# Reshaping a Nanobody Against a Bacterial Nucleic Acid-Binding Protein

Our target was a bacterial nucleic acid-binding protein with this sequence: MGTENVDRPAVADAGPLIHLHEVDALDQLGLFETLLVPKVVWQEATTAGRVPAAALRRLESVRQVDDPPAEQAVSFDLLDAGERACLRLCRHERIGLFLTDDLEAREAAQKEGIRPVGSLGIVLRANREGRLTKQTARRTLEALRDQSTLFVRPALVSRVIAKLKNG

The site spanned helices and loops, where the target's hydrophobic Leu78, Leu103 and Phe151 lay among acidic residues, including Asp102, Glu104 and Glu107, and basic ones, including Arg106, Arg153 and Lys163.

The binder was a nanobody, and our first working design was this: QVQLVESGGGLVQAGGSLRLSCAASGFDFDVWRMEWYRQAPGKEREGLALIYTEGHGTRYADSVKGRFTISRDNAKNTVYLQMNSLKPEDTAVYYCNVAELTENGPVLRYWGQGTQVTVSA

This is the structural model for those sequences.
């Protein structure tokens, strides 16, 4: 934990925006009081018609922000421009929570002490914080597995379902 | 047990081509993303390319984009790296890997033994 998280701000990559929208769970991003979305990520998520921009704007916590300045790094990461912008934003704003479904982005975040959370984890948190009942959370997790473009192993979904709380 | 075995390395002149193969076993290959890395002497291992499953695409490091192509053959449980326009700077041991997310922990990677590629001027 390398940053202060008093207001629970987070930075979001396109993956969770797209995947949660695909299963009608985009509103669960209200879990975060402030959710920063770099301009390049906003364009990725909305320009292909994957997530309606109006749907993102309806979320009070979501804020589109300018991309931080690019910094050259030795290339050994398989991150795309959005993922790099998100990690730079986390660093520059001292935000310790990064929403991403990408394995390479998760590993890069962890190396910098930034906690990654994917779409499955967002649903699990929503359940644990009382926003979703166990039954609704389970259905949402199953929809992420079966109906969304999220690439995830079924065994991982089963383990997350097993962690849901009654409610 | 996850096993990854690279082959196809060797000595090649600058400007030449090689095709690397990685035979995989011990896991459900069709549903896992596969990656290629390399490590030159005295340098850190660097990621080169990854391929998702079900036609979800590929990604490349800038240093190899346009020259290297990753592909997979799910019937043979094999991932390939086609390397064209090779440069002396591409000299390294090449590794394939697969990674597993854990529910609360770090990414866990499984590596092959590697195959040497040497590009002479």
């Amino acid at each position: 934990m390398g940053t202060e998280n008093v207001d629970r701000p987070a930075v979001a990559d396109a993956g969770p925006l797209i995947h949660l929208h695909e299963v009608d769970a985009l509103d669960q991003l209200g879990l975060f009081e402030t959710l920063l979305v770099p301009k390049v990520v906003w364009q990725e998520a909305t320009t292909a018609g994957r997530v309606p921009a109006a749907a993102l704007r309806r979320l009070e916590s979501v804020r589109q922000v300018d991309d931080p300045p690019a910094e050259q790094a030795v290339s050994f990461d398989l991150l795309d421009a959005g993922e790099r912008a998100c990690l730079r934003l986390c660093r520059h704003e001292r935000i310790g929570l990064f929403l991403t479904d990408d394995l390479e982005a998760r590993e890069a975040a962890q190396k910098e002490g930034i906690r990654p959370v994917g779409s499955l984890g967002i649903v699990l948190r929503a359940n644990r914080e009382g926003r979703l009942t166990k039954q609704t959370a389970r259905r949402t997790l199953e929809a992420l597995r079966d109906q969304s473009t999220l690439f995830v192993r079924p065994a991982l979904v089963s383990r997350v379902i097993a962690k849901l709380k009654n409610g | 047990q996850v096993q990854l075995v690279e082959s196809g390395g060797g000595l090649v002149q600058a400007g030449g081509s090689l095709r690397l193969s990685c035979a995989a076993s011990g896991f459900d290959f069709d549903v896992w993303r596969m990656e290629w890395y390399r490590q030159a002497p005295g340098k850190e291992r660097e990621g080169l390319a990854l391929i998702y499953t079900e036609g979800h695409g590929t990604r490349y490091a800038d240093s190899v984009k346009g020259r290297f192509t990753i592909s997979r053959d799910n019937a043979k449980n094999t991932v390939y790296l086609q390397m064209n326009s090779l440069k002396p700077e591409d000299t390294a041991v090449y590794y394939c890997n697969v990674a597993e997310l854990t529910e609360n922990g770090p990414v866990l990677r499984y590596w092959g033994q590697g195959t040497q590629v040497t590009v002479s001027a």

I'll number both chains sequentially, without any antibody scheme. Every structure and outcome here was computed, not measured in an assay.

## 1. R109Y

Let's begin in the binder's third recognition loop, CDR3, where Arg109 formed salt bridges with the target's Glu104 and Glu107. Set against the working design, the R109Y variant was a weaker predicted binder. It could not be placed reliably on the target, though losing a positive charge beside two acids was a plausible cause.

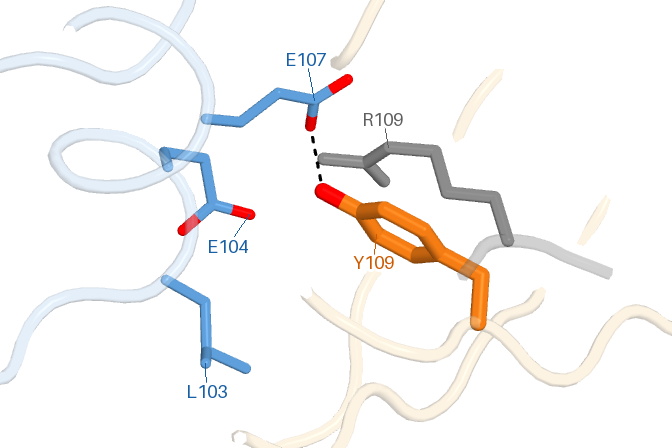
R109Y is shown with the old side chain gray, the new one orange, and target Leu103, Glu104 and Glu107 blue. Only one of the repeated predictions is pictured each time, with dashes for its possible hydrogen bonds; only those that persist from model to model count as bonds in the text.

## 2. V31F/G47R

Val31 in CDR1 grazed target Phe151, while framework Gly47 shared a backbone hydrogen bond with target Phe76. According to the model, V31F/G47R probably impaired recognition. No trustworthy pose emerged, so I can't tell you which larger side chain caused trouble.

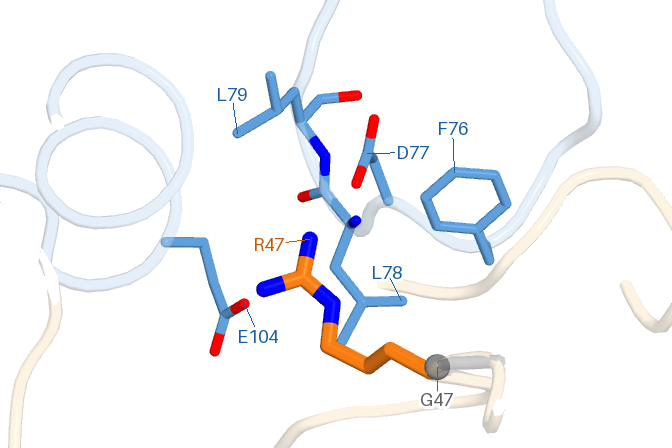
G47R is laid onto the earlier design's pose, near target Phe76, Asp77 and Leu78.

## 3. T53P/N104D

Thr53 in CDR2 rested against target Phe151, and Asn104 in CDR3 brushed target Lys163. Benchmarked against the working design, T53P/N104D ranked higher for predicted binding, and both substitutions were carried forward.

Pro53 kept the Phe151 contact, while Asp104 lay at the fringe of target Arg106, Gln110 and Arg115. Proline may have steadied its loop, or aspartate may have suited those basic neighbors; we can't separate the two.

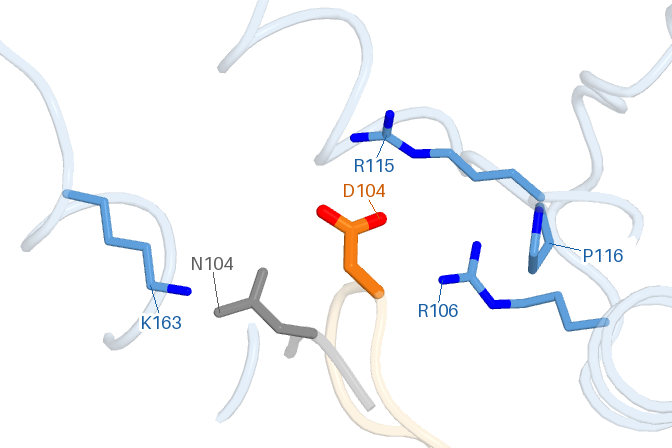
N104D appears with target Arg106, Arg115 and Lys163.

## 4. L48P/D104V

Framework Leu48 just reached target Leu78, and Asp104 had the light contacts we just met. In the computation, L48P/D104V appeared to compromise binding. Pro48 still skimmed Leu78, and Val104 grazed target Lys163. Proline might have strained the framework, or the lost negative charge might have mattered.

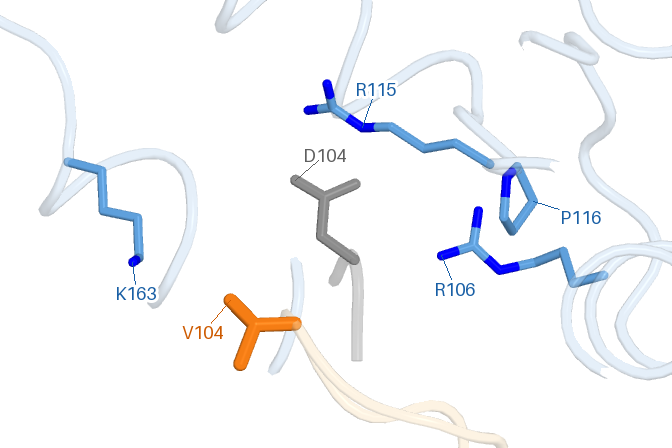
D104V is drawn with target Arg106, Arg115 and Lys163.

## 5. Y52N/P53T

In CDR2, Tyr52 and Pro53 both leaned on target Phe151, and the tyrosine also hydrogen-bonded to target Asp102. The Y52N/P53T variant was predicted to be a weaker binder than the working design. Thr53 still met Phe151, but Asn52 found no lasting partner. I suspect the missing aromatic ring, although the proline went too.

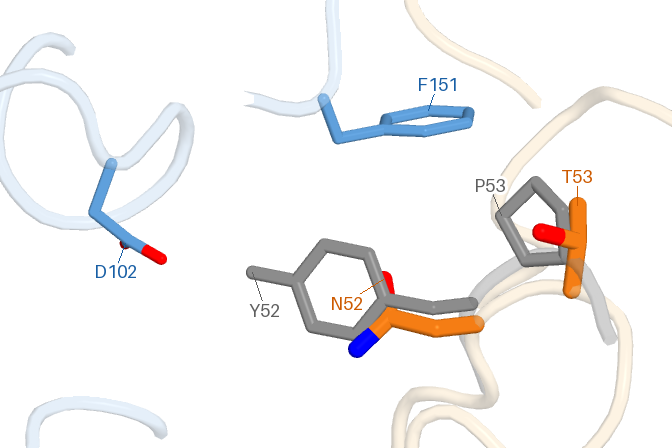
Y52N/P53T is shown beside target Asp102 and Phe151.

## 6. P106Q

Pro106 in CDR3 made only glancing contact with target Gln110. By the model's account, P106Q probably enhanced recognition, and it joined the working design.

Gln106 touched Gln110 just as lightly, so its own contacts didn't explain the gain. Elsewhere, among other shifts, binder Arg33 gained packing against target Phe151 and binder Tyr37 hydrogen-bonded to target Glu104. Perhaps a freer loop let the nanobody settle differently.

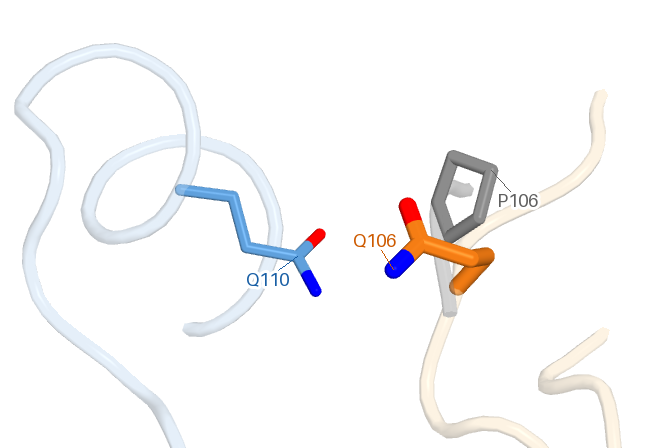
P106Q appears beside target Gln110.

## 7. R109S

Back in CDR3, Arg109 still paired with target Glu104 and Glu107. Compared with the working design, R109S ranked lower for predicted binding. Serine offered a hydrogen bond to Glu107, presumably a poor exchange for the salt bridges of a long, charged side chain.

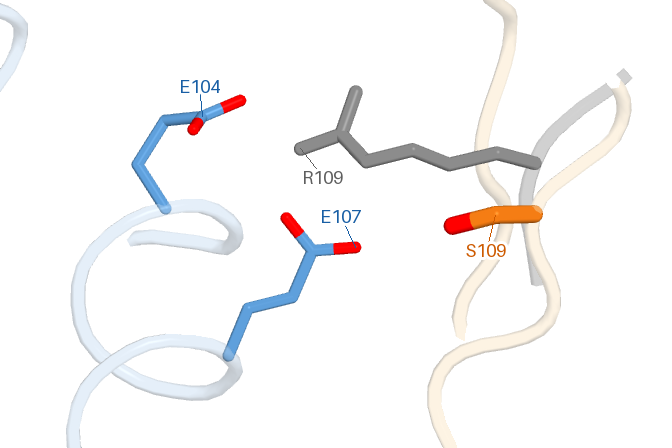
R109S is shown with target Glu104 and Glu107.

## 8. A99L

Ala99, near the start of CDR3, scarcely reached target Leu103. In the prediction, A99L appeared to boost binding greatly, and it was kept.

Leu99 nestled against target Leu103, Glu104 and Glu107. Remember that glutamate has a hydrocarbon stem, which a leucine can lie along. Filling that space apparently outweighed the loss of salt bridges from binder Arg33 to target Glu104 and from binder Glu100 to target Arg153.

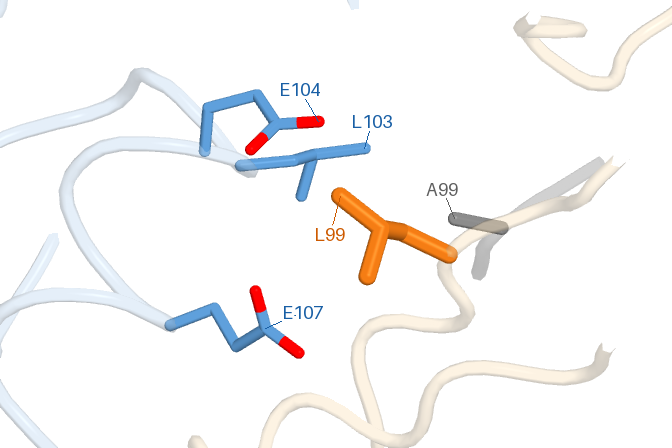
A99L is drawn with target Leu103, Glu104 and Glu107.

## 9. Y52V/L99F

Now take that leucine, with its new packing, together with CDR2's Tyr52, which lay against target Phe151. Set against the working design, Y52V/L99F was a far weaker predicted binder. Val52 made no stable contact, and Phe99 retained only target Leu103. Valine may have been too short and phenylalanine the wrong shape, but their shares of the damage were unclear.

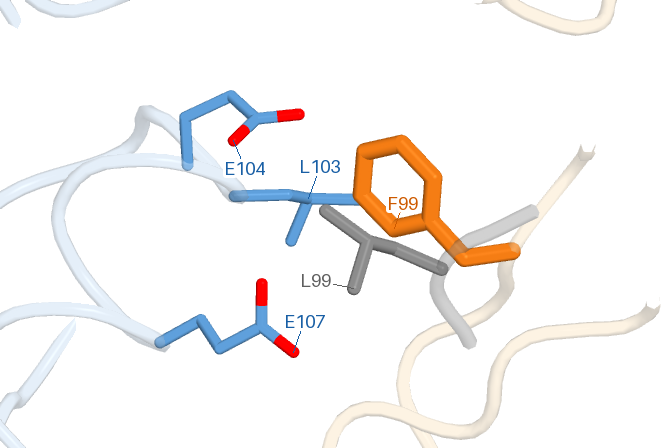
L99F appears with target Leu103, Glu104 and Glu107.

## 10. V107Y

Val107 in CDR3 sat against target Arg106 and Glu107 and made a backbone hydrogen bond to target Gln110. The model suggested that V107Y probably impaired recognition severely. Without a dependable pose, I can only guess that the ring was too bulky for valine's space.

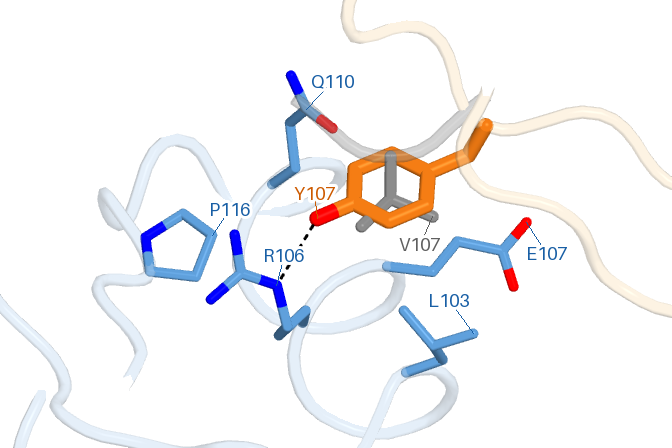
V107Y is shown among target Leu103, Arg106, Glu107 and Gln110.

## 11. L99T

What about threonine where CDR3's Leu99 met target Leu103, Glu104 and Glu107? Benchmarked against the working design, L99T ranked lower for computed binding. Thr99 contacted only Leu103, and binder Arg33 switched its salt bridge from target Asp102 to Glu104. Like alanine, threonine probably lacked the reach to cover this patch.

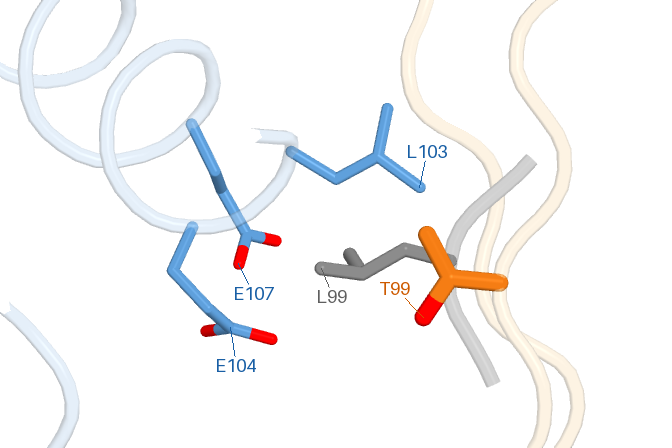
L99T is drawn beside target Leu103, Glu104 and Glu107.

## 12. L50F/E103N

Leu50 in CDR2 pressed against target Leu78. Glu103 in CDR3 lay along target Arg159 and Lys163, forming a salt bridge with the arginine. As modelled, L50F/E103N appeared to compromise binding.

Phe50 kept Leu78 and added target Glu104, while Asn103 held Arg159 through a hydrogen bond instead. The lost charge may have hurt, or the ring may have disturbed its neighbors, since binder Arg33 and Glu35 both lost packing.

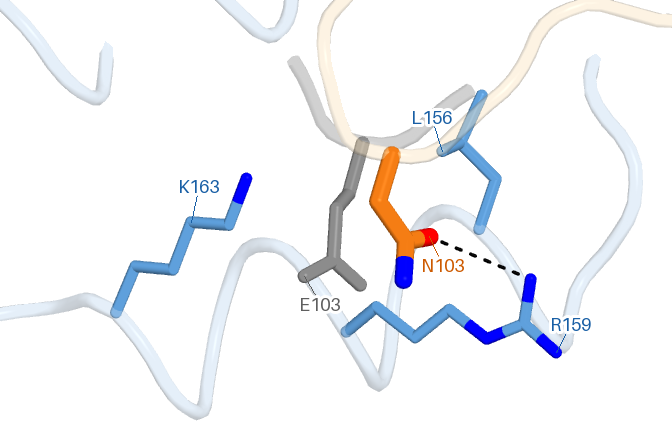
E103N appears with target Leu156, Arg159 and Lys163.

## 13. L101R

Leu101 in CDR3 was tucked against target Leu103, Arg106 and Leu156. The L101R variant was expected to bind more weakly than the working design. Arginine kept those neighbors but brought its positive charge close to Arg106, so repulsion in a partly hydrophobic spot was the likely cost.

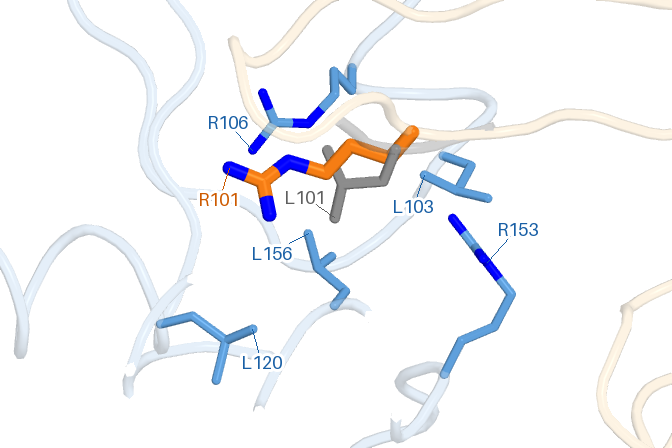
L101R is shown among target Leu103, Arg106, Arg153 and Leu156.

## 14. L50S/G105D

Leu50 in CDR2 still rested on target Leu78, and Gly105 in CDR3 made a backbone hydrogen bond to target Arg106. According to the model, L50S/G105D probably impaired recognition. Asp105 gained a salt bridge with Arg106, but Ser50 hardly reached Leu78. Losing hydrophobic packing, or glycine's flexibility, may have cost more than the bridge repaid.

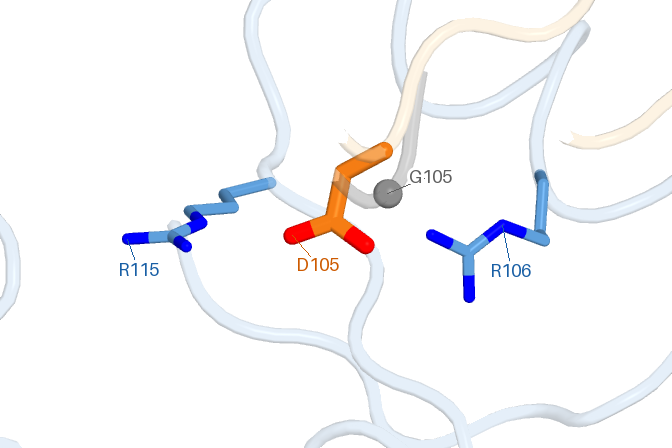
G105D is drawn with target Arg106 and Arg115.

## 15. R109H

Next came histidine in place of CDR3's Arg109, the partner of target Glu104 and Glu107. Against the working design, R109H ranked far lower for predicted binding. His109 touched and hydrogen-bonded to Glu107, but the salt bridges vanished, along with some packing elsewhere. Histidine is mostly uncharged at neutral pH, which probably made it a poor stand-in.

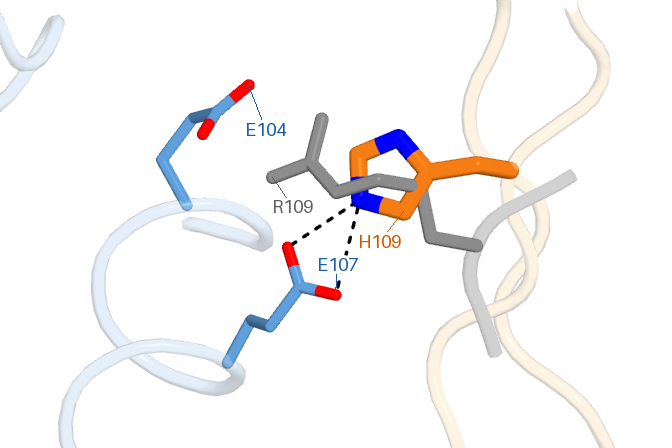
R109H appears beside target Glu104 and Glu107.

## 16. D104N/Q106R

In CDR3, Asp104 now formed a salt bridge with target Lys163, while Gln106 brushed target Gln110. In the computation, D104N/Q106R appeared roughly neutral, and it was not kept. Asn104 only grazed Lys163, and the new arginine only grazed Gln110. Either that bridge was worth little, or the substitutions offset each other.

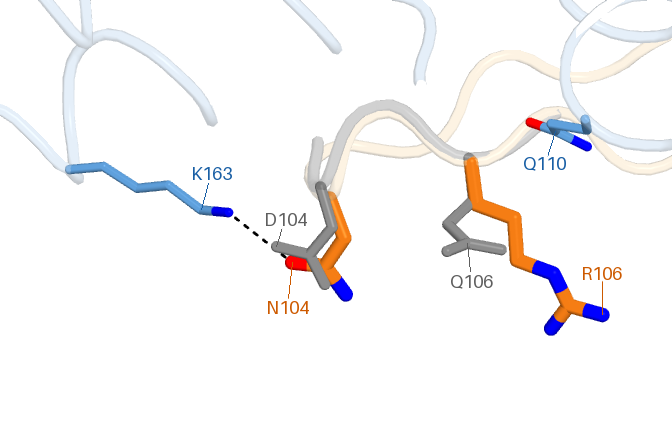
D104N/Q106R is shown with target Gln110 and Lys163.

## 17. V31L

Val31 in CDR1 skimmed target Phe151 and Arg153. The V31L variant was predicted to be about equivalent to the working design, which stayed unchanged. Leucine made the same faint contacts, as you might expect from a conservative change at the rim.

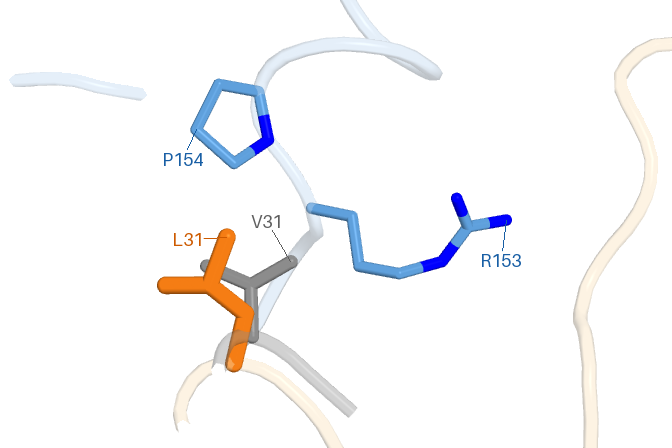
V31L is drawn near target Arg153 and Pro154.

## 18. R109S

Serine was tried again, now with Leu99 present, where CDR3's Arg109 bridged target Glu104 and Glu107. By the model's account, R109S probably impaired recognition. Ser109 scarcely reached Glu107, suggesting that leucine's packing had not made the charge dispensable.

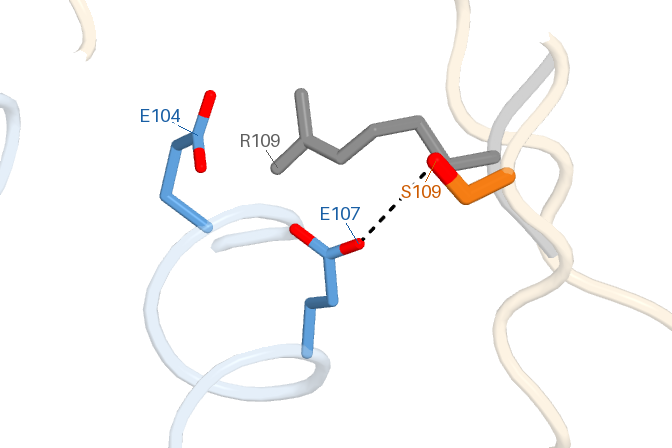
R109S appears with target Glu104 and Glu107.

## What this target wanted

The best design carried T53P/A99L/N104D/P106Q and ranked far above the start for predicted binding, with a confidently modelled interface.

Here is its sequence: QVQLVESGGGLVQAGGSLRLSCAASGFDFDVWRMEWYRQAPGKEREGLALIYPEGHGTRYADSVKGRFTISRDNAKNTVYLQMNSLKPEDTAVYYCNVLELTEDGQVLRYWGQGTQVTVSA

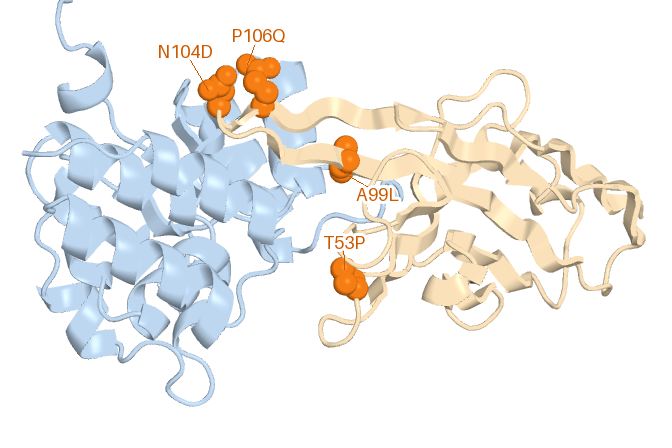
The final complex is shown with the target pale blue, the binder pale orange, and side chains that differ from the start as orange spheres.

So what should you take home? Most clearly, the predictions favored combining packing and charge at target Leu103, Glu104 and Glu107: leucine at binder position 99, and arginine at 109, where tyrosine, serine and histidine all fell short. They also favored keeping the binder's hydrophobic Leu101 and compact Val107.

Paired substitutions hinted, less firmly, at leucine at binder position 50 against target Leu78, an aromatic at 52 against target Phe151, and an acid at 103 facing target Arg159. The binder's Pro53 and Asp104 helped as a pair, and its Gln106 perhaps indirectly. Binder Arg33 and Arg59 bridged to target Asp102 but were never varied.

Finally, the predictions argued against a positive charge at binder position 101, a bulky ring at 107, a short side chain at 99, or giving up the charge at 109.